Walking through computed mutants of a nanobody against a UPAR/Ly6 domain-containing protein

The most distinctive residue in this site is a glutamate. It lies on a strand of a UPAR/Ly6 domain-containing protein from Vespertilionidae, a family of bats, and it shares the surface with many oily side chains: leucines, a methionine and a phenylalanine. A lysine and an arginine add positive charge, and an aspartate in a loop adds a second negative one. A binder here has to cover grease and answer charge at the same time. The target belongs to a family of small domains held together by disulfide bonds.

Target sequence: ALRCFKCDLLNATGVCEHGEGSCQAMGSQECFLRKVYEDDRFQYGYQGCRDLCISMFILKPNTLVTIECCHDVSFCNRL

By number, the glutamate is E68. The other strand residues of the site are L33, K35, Y37, M56, F57, L59, L64 and T66, and the loops contribute D40, S55, R78 and L79.

The binder is a nanobody, a single antibody domain that reaches its target mainly through three loops, CDR1, CDR2 and CDR3. Both chains are numbered sequentially from their first residue.

Starting nanobody: EVQLVESGGGVVQPGGSLRLSCVASRIGYSIRLGAWYRQTPGNQRDWLATINREGQIQYADSVKGRFTVSRDNAKNTVYLQMNSLRPEDTALYYCRDFLDNYWGQGTLVTVSS

Computed backbone of the complex, before any changes:
């Protein structure tokens, strides 16, 4: 069974401020990590289990948003 | 701790080609969001291209059509193929993993006749 990190708010230092735990990916879910950067600096993130997860990134002049999806090993959605 | 190591830089004539490689020093480390930058003296590093593990790619307009980023996940290597090189492409080229914020030390590319 695939288990993932769960965090409702990762702060800029990589510490989970809210909702820290783990989740079991059910069915077709994958481990999920979303990160937001401003001015080339990590600002905050989210971790969990997600259906229909698609890895992607959006790079704008001052902002990078990344989504990573993985299912190869438990807790692959690390910071 | 992980270091990224660039290679493949050198001296090439205008119109020539070079392929740069970027590997991680640690066995088992996978480059998550690989990016290439370049820097000329007195200027900030310029972003060139980014590729994620799934092969999604973005390019800067200045190199679109001439440079190709790619990766080989089995070798944990990110590449930058540079074609139709011009003297203004002369720079120190850096590899970065955006998600883990690792940088390489750079590989020098000189385009001159």
């Amino acid at each position: 069974a695939l288990r993932c990190f769960k965090c409702d708010l990762l702060n800029a230092t990589g510490v989970c401020e809210h909702g820290e735990g783990s989740c079991q990916a059910m069915g077709s879910q994958e481990c999920f990590l979303r990160k937001v950067y401003e001015d080339d600096r990590f600002q905050y993130g989210y971790q969990g289990c997600r259906d229909l997860c698609i890895s992607m990134f959006i790079l704008k002049p001052n902002t990078l948003v990344t989504i990573e999806c993985c299912h190869d090993v438990s807790f692959c959605n690390r910071l | 701790e992980v270091q990224l190591v660039e290679s493949g830089g050198g001296v090439v004539q205008p119109g020539g080609s070079l392929r740069l490689s970027c590997v991680a020093s640690r066995i088992g480390y996978s480059i998550r969001l690989g990016a290439w930058y370049r820097q000329t003296p007195g200027n900030q590093r310029d972003w060139l291209a980014t590729i994620n593990r799934e092969g999604q790619i973005q390019y800067a307009d200045s190199v679109k059509g001439r440079f190709t980023v790619s990766r080989d996940n089995a070798k944990n290597t990110v590449y930058l193929q540079m074609n139709s090189l011009r003297p203004e492409d002369t720079a120190l080229y850096y590899c970065r993993d955006f998600l883990d914020n690792y940088w390489g030390q750079g590989t020098l590319v000189t385009v001159s006749s």

Every structure and every outcome below was computed, not measured at the bench. For the starting nanobody, the model could not settle on a trustworthy arrangement against the target, so its contacts cannot be read. It served as the first running best, and each mutant was compared with the running best of its moment.

The first mutant carried R32→F, in CDR1. Given this mutation, the model would expect binding that is diminished, so the starting nanobody remained the running best. The swap trades a long, positively charged side chain for a flat, oily ring. Neither version gave a reliable placement, so no contact explains the result.

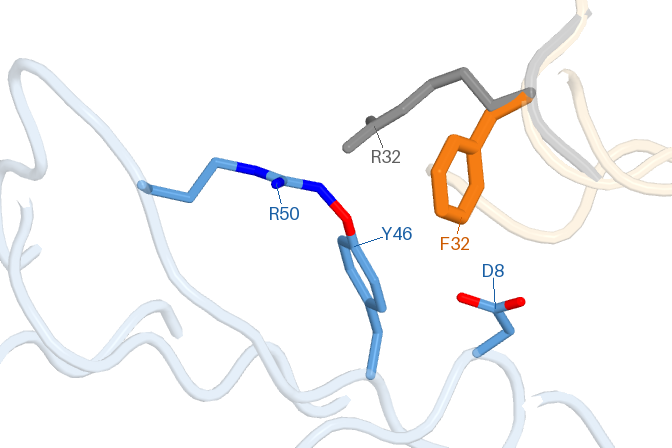
R32→F with the old binder laid onto the new pose, the old side chain in gray, the new one in orange, and target residues D8, Y46 and R50 in blue. Throughout, dashed lines are the polar contacts of just the one model drawn; a bond that most other predictions lack is treated as absent in the text.

The next mutant carried L99→K, in CDR3. Versus the running best, L99→K was predicted to bind worse, and it was set aside. Here an oily side chain gave way to a charged one. The placement was again unreliable before and after, so the cause stays open.

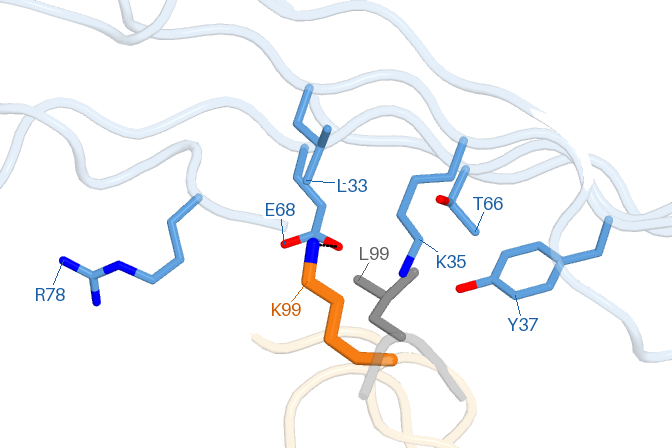
L99→K, with target residues L33, K35, Y37, T66, E68 and R78.

F98→M came next, one position earlier in CDR3. Relative to the running best, F98→M made the predicted interaction with the target far stronger, and this mutant became the running best. F98 had no dependable position to describe, whereas M98 was modelled lying against the binder-facing leucines L59 and L64 of the target. A plausible reason is that methionine, oily but slim and flexible, fits beside those leucines more easily than a rigid ring.

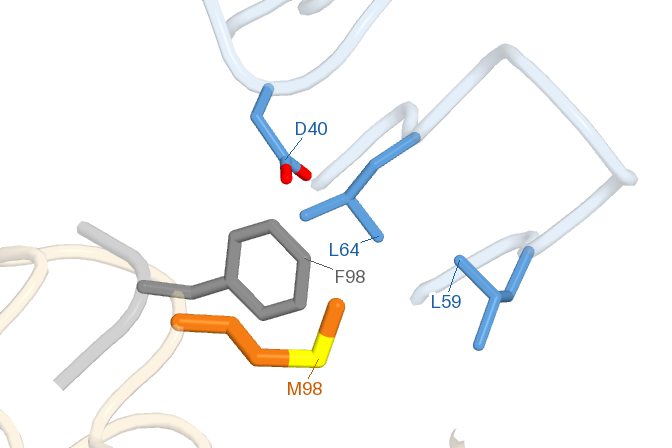
F98→M, with target residues D40, L59 and L64.

With M98 in place, L99→I was tried. Given this mutation, the model would expect binding that is far better, and the mutant became the running best. The contacts at position 99 changed little. Both residues made a hydrogen bond to Y37 through their own backbone, and both side chains rested on T66 and E68, though leucine also touched Y37. Elsewhere, the binder's R32 gained a hydrogen bond to the backbone of the target's R78. That gain may contribute, but the contacts alone hardly account for so large a change.

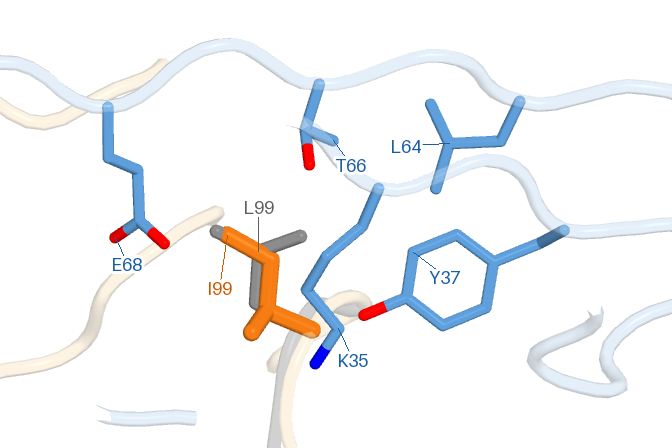
L99→I, with target residues K35, Y37, L64, T66 and E68.

The same position was then changed again, with I99→Y. Versus the running best, I99→Y was predicted to bind far worse, and I99 was kept. On paper the tyrosine looked well connected: it kept the backbone hydrogen bond to Y37, still touched T66 and E68, reached K35, and added a hydrogen bond to E68. However, the binder's R32 lost its hydrogen bond to the backbone of R78, and it no longer sat near the like-charged K35. The larger side chain probably disturbed its neighbors at a cost its new contacts did not repay.

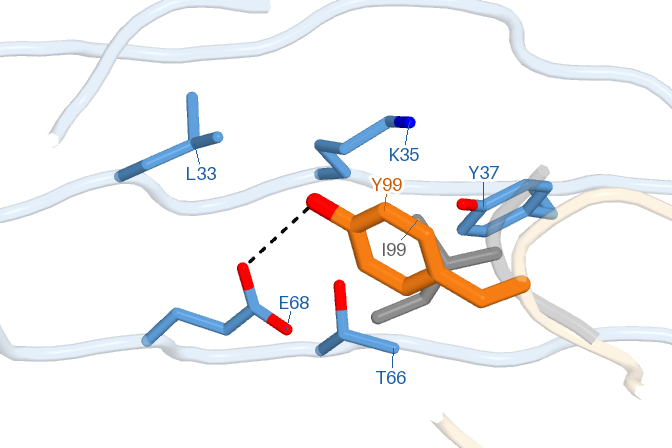
I99→Y, with target residues L33, K35, Y37, T66 and E68.

Q58→W moved attention to CDR2. Relative to the running best, Q58→W made the predicted interaction with the target far weaker, and Q58 stayed. Q58 had lain against F57, while W58 covered both M56 and F57. The whole binder shifted, though. L33 of the binder left L64 for M56, W47 came to rest on F57, and N52 gained a hydrogen bond to the backbone of S55, while R32 lost its hydrogen bond to the backbone of R78. The likely lesson is that the bulky tryptophan won local contact by displacing the rest of the binder.

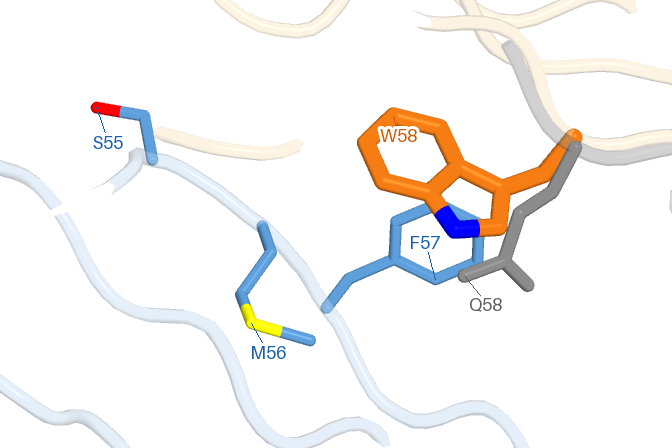
Q58→W with the old binder laid onto the new pose, and target residues S55, M56 and F57.

Position 32 in CDR1 was then revisited with R32→Y. Given this mutation, the model would expect binding that is much diminished, and R32 was retained. In the running best, R32 formed a salt bridge with E68 and a hydrogen bond to the backbone of R78, despite lying near two like charges, K35 and R78. With Y32 the model lost its reliable placement altogether. Tyrosine is uncharged and cannot replace the salt bridge, which probably matters here.

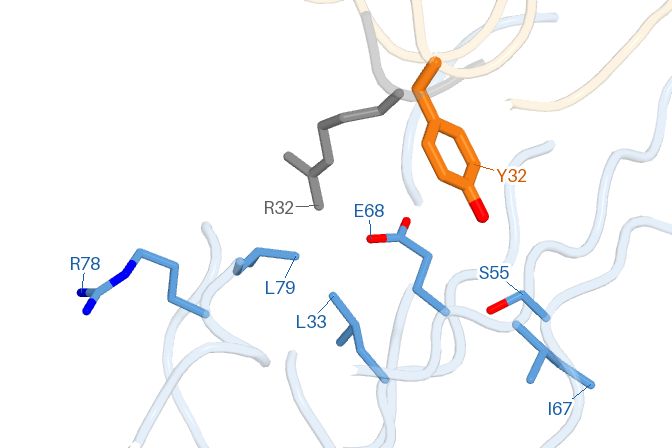
R32→Y, with target residues L33, S55, I67, E68, R78 and L79.

A double mutant followed, with E54→S in CDR2 and D100→R in CDR3. Versus the running best, the pair was predicted to bind better, and both mutations were carried forward. E54 had rested against S55, and S54 instead made a hydrogen bond to the backbone of S55. D100 had no lasting contact, and R100 only grazed L79. The binder's R32 also moved out of the uncomfortable neighborhood of K35. The two mutations were made together, so the credit cannot be divided between them.

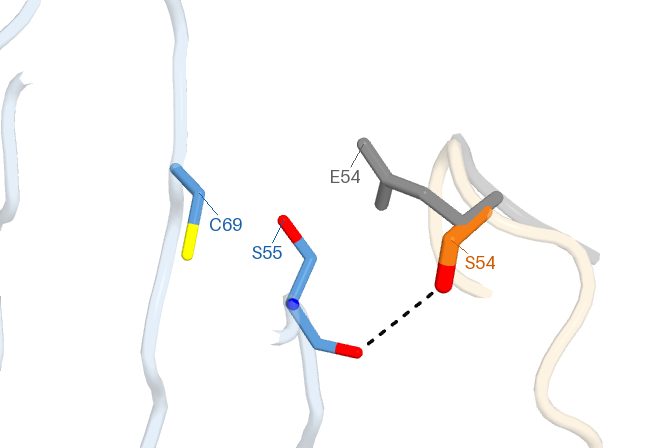
E54→S, with target residues S55 and C69.

Next, R32→D reversed the charge at position 32. Relative to the running best, R32→D made the predicted interaction with the target far weaker, and the arginine stayed. The salt bridge with E68 and the hydrogen bond to the backbone of R78 both vanished, leaving D32 close to E68. Two negative charges side by side repel, which is a likely reason for the loss. Contacts farther off also changed, including the loss of the backbone hydrogen bond from I99 to Y37.

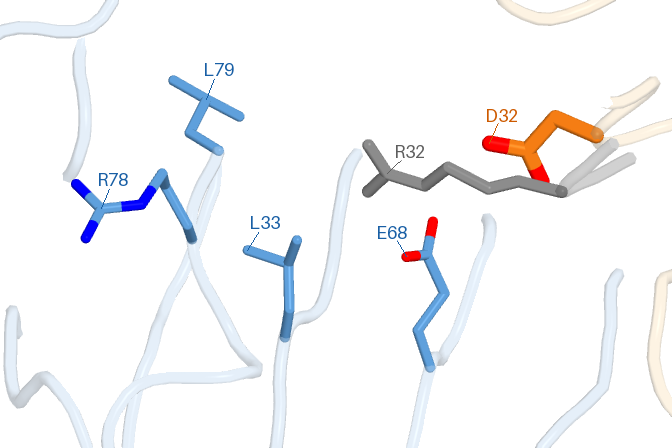
R32→D, with target residues L33, E68, R78 and L79.

M98→F restored the original residue at position 98, now in a changed background. Given this mutation, the model would expect binding that is far worse, and M98 was kept. Methionine had rested on L59 and L64. Phenylalanine kept L64, gave up L59, and spread to Y37 and D40. As before, the stiff ring probably suits the leucines less well, even though it touched more residues.

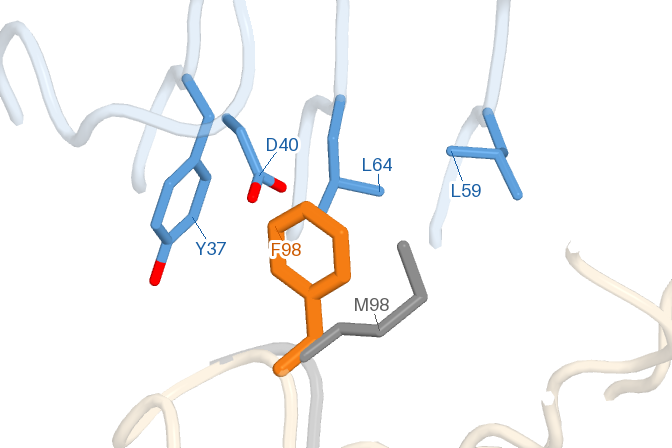
M98→F, with target residues Y37, D40, L59 and L64.

Another double mutant paired I57→T in CDR2 with R100→K in CDR3. Versus the running best, the pair was predicted to bind about equally well, and the running best was left unchanged. I57 and T57 each made only slight contact with F57, and R100 and K100 each made only slight contact with L79. Side chains at the fringe can often change without much effect, and lysine keeps arginine's positive charge.

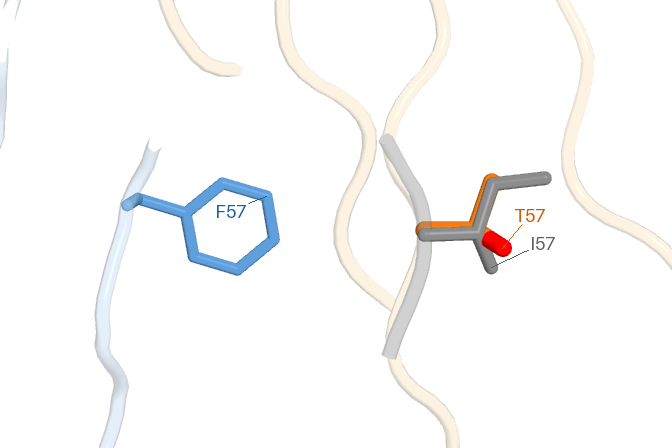
I57→T, with target residue F57.

R32→H tested a smaller, ring-shaped side chain in CDR1. Relative to the running best, R32→H made the predicted interaction with the target far weaker, so R32 remained. The salt bridge with E68 and the hydrogen bond to the backbone of R78 were both gone, and H32 made only faint contact with E68. Histidine is shorter than arginine and often uncharged, so it is probably a poor stand-in.

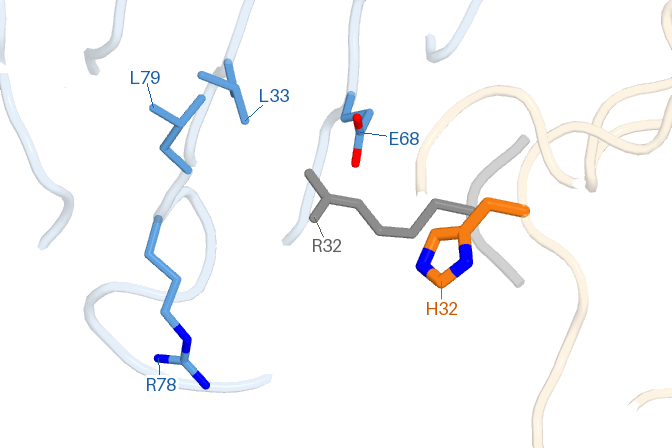
R32→H, with target residues L33, E68, R78 and L79.

N52→S made a small change in CDR2. Given this mutation, the model would expect binding that is far worse, and N52 was kept. Both asparagine and serine lay against F57, so the listed contacts do not explain the size of the drop.

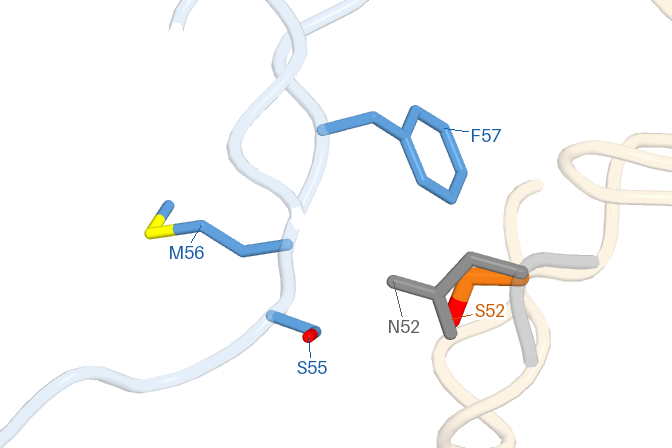
N52→S, with target residues S55, M56 and F57.

I99→H returned to CDR3. Versus the running best, I99→H was predicted to bind worse, and I99 stayed. The backbone hydrogen bond to Y37 survived, but the side chain left T66 and E68 for K35. In CDR2, S54 lost its hydrogen bond to the backbone of S55, and Q58 exchanged the backbone of L59 for that of F57. The more polar histidine probably fills isoleucine's place poorly.

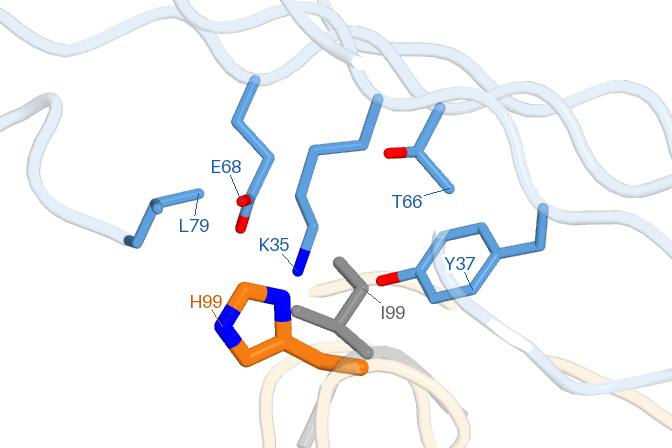
I99→H, with target residues K35, Y37, T66, E68 and L79.

I57→T was then tested by itself. Relative to the running best, I57→T made the predicted interaction neither stronger nor weaker, and the running best stood. Both side chains made the same slight contact with F57. Read beside the earlier pair, this suggests that R100→K also had little effect there.

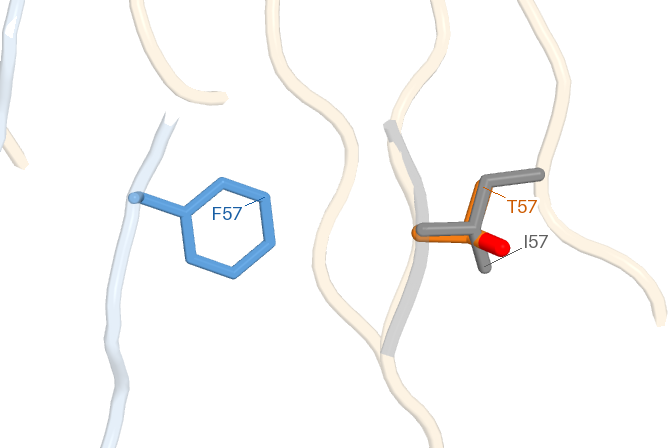
I57→T alone, with target residue F57.

The next mutant combined N52→R in CDR2 with I99→V in CDR3. Given both mutations, the model would expect binding that is much diminished, and neither was kept. N52 had lain against F57, and I99 against T66 and E68, with its backbone bonded to Y37. In the mutant no trustworthy placement remained. The pair cannot show which mutation did the damage.

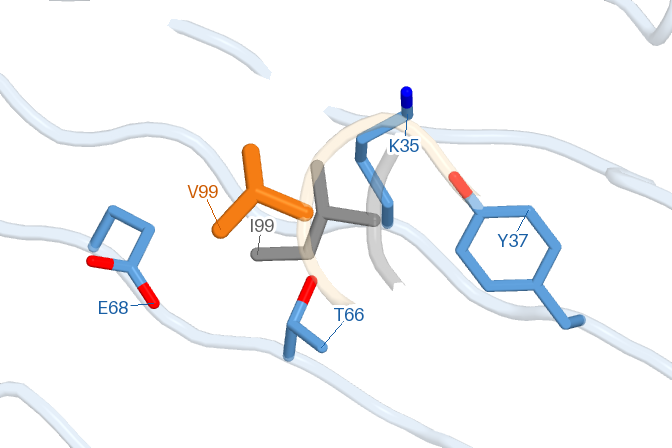
I99→V, with target residues K35, Y37, T66 and E68.

R96→T and R100→K, both in CDR3, were made together. Versus the running best, the pair was predicted to bind worse, and both arginines stayed. R96 had formed a salt bridge with D40, and T96 made no lasting contact. K100 also lost the slight touch on L79. Since R100→K had seemed harmless beside I57→T, the lost salt bridge is the likelier cause, though R96→T was never tested alone.

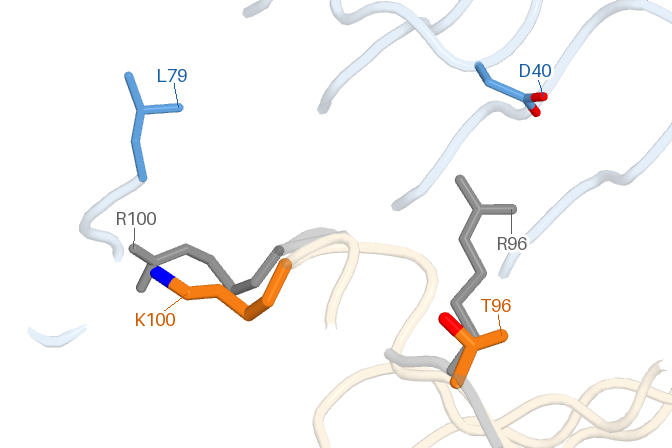
R96→T and R100→K, with target residues D40 and L79.

L33→V shortened an oily side chain in CDR1. Relative to the running best, L33→V made the predicted interaction with the target far weaker, and L33 was kept. L33 had rested on F57 and L64, whereas V33 came with no reliable placement. Valine is smaller and probably covers less of that oily surface.

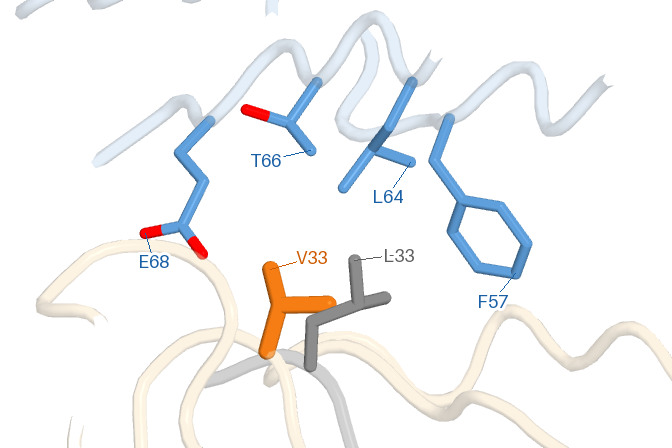
L33→V, with target residues F57, L64, T66 and E68.

The overall best was therefore the mutant that joined E54→S and D100→R to the earlier F98→M and L99→I. It was predicted to bind far better than the starting nanobody, and its modelled placement was a confident one.

Best nanobody: EVQLVESGGGVVQPGGSLRLSCVASRIGYSIRLGAWYRQTPGNQRDWLATINRSGQIQYADSVKGRFTVSRDNAKNTVYLQMNSLRPEDTALYYCRDMIRNYWGQGTLVTVSS

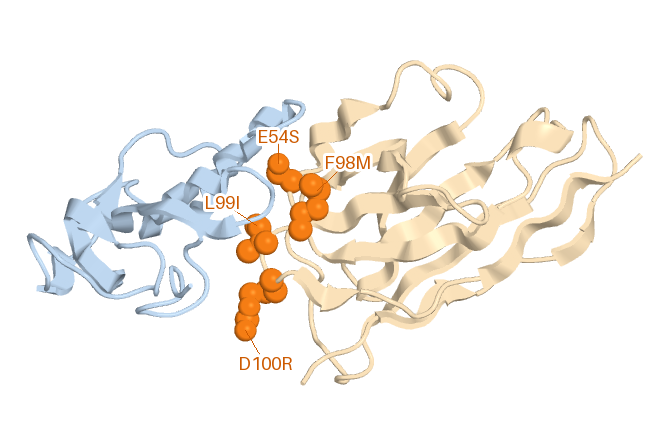
The whole final complex, with the target in pale blue, the binder in pale orange, and the side chains that differ from the start as orange spheres.

What does this target want from a binder? The predictions favor a long, positively charged side chain at position 32, where arginine pairs with E68 and reaches the backbone of R78. Phenylalanine, tyrosine, histidine and aspartate all ranked lower there; lysine was not tried. R53 also formed a salt bridge with E68 in the best model, and R96 formed one with D40, though the evidence for R96 comes from a double mutant.

The oily patch called for side chains of the right size. Position 98 favored methionine over phenylalanine in both directions of the swap. Position 33 favored leucine over valine. Position 99 favored isoleucine: leucine, tyrosine and histidine each ranked lower in a direct comparison, while valine was seen only beside N52→R. In CDR2, Q58 was better left than replaced by tryptophan, and N52 better than serine, for reasons the contacts do not show. Position 57 tolerated isoleucine or threonine, and position 100 seemed to accept arginine or lysine. Serine at 54 looked suitable, but only as part of a pair.

The predictions advise against placing a negative charge beside E68, forcing large rings into positions 58, 98 or 99, and judging a mutation by its number of new contacts. Several mutants here gained contacts and were still predicted to bind far worse.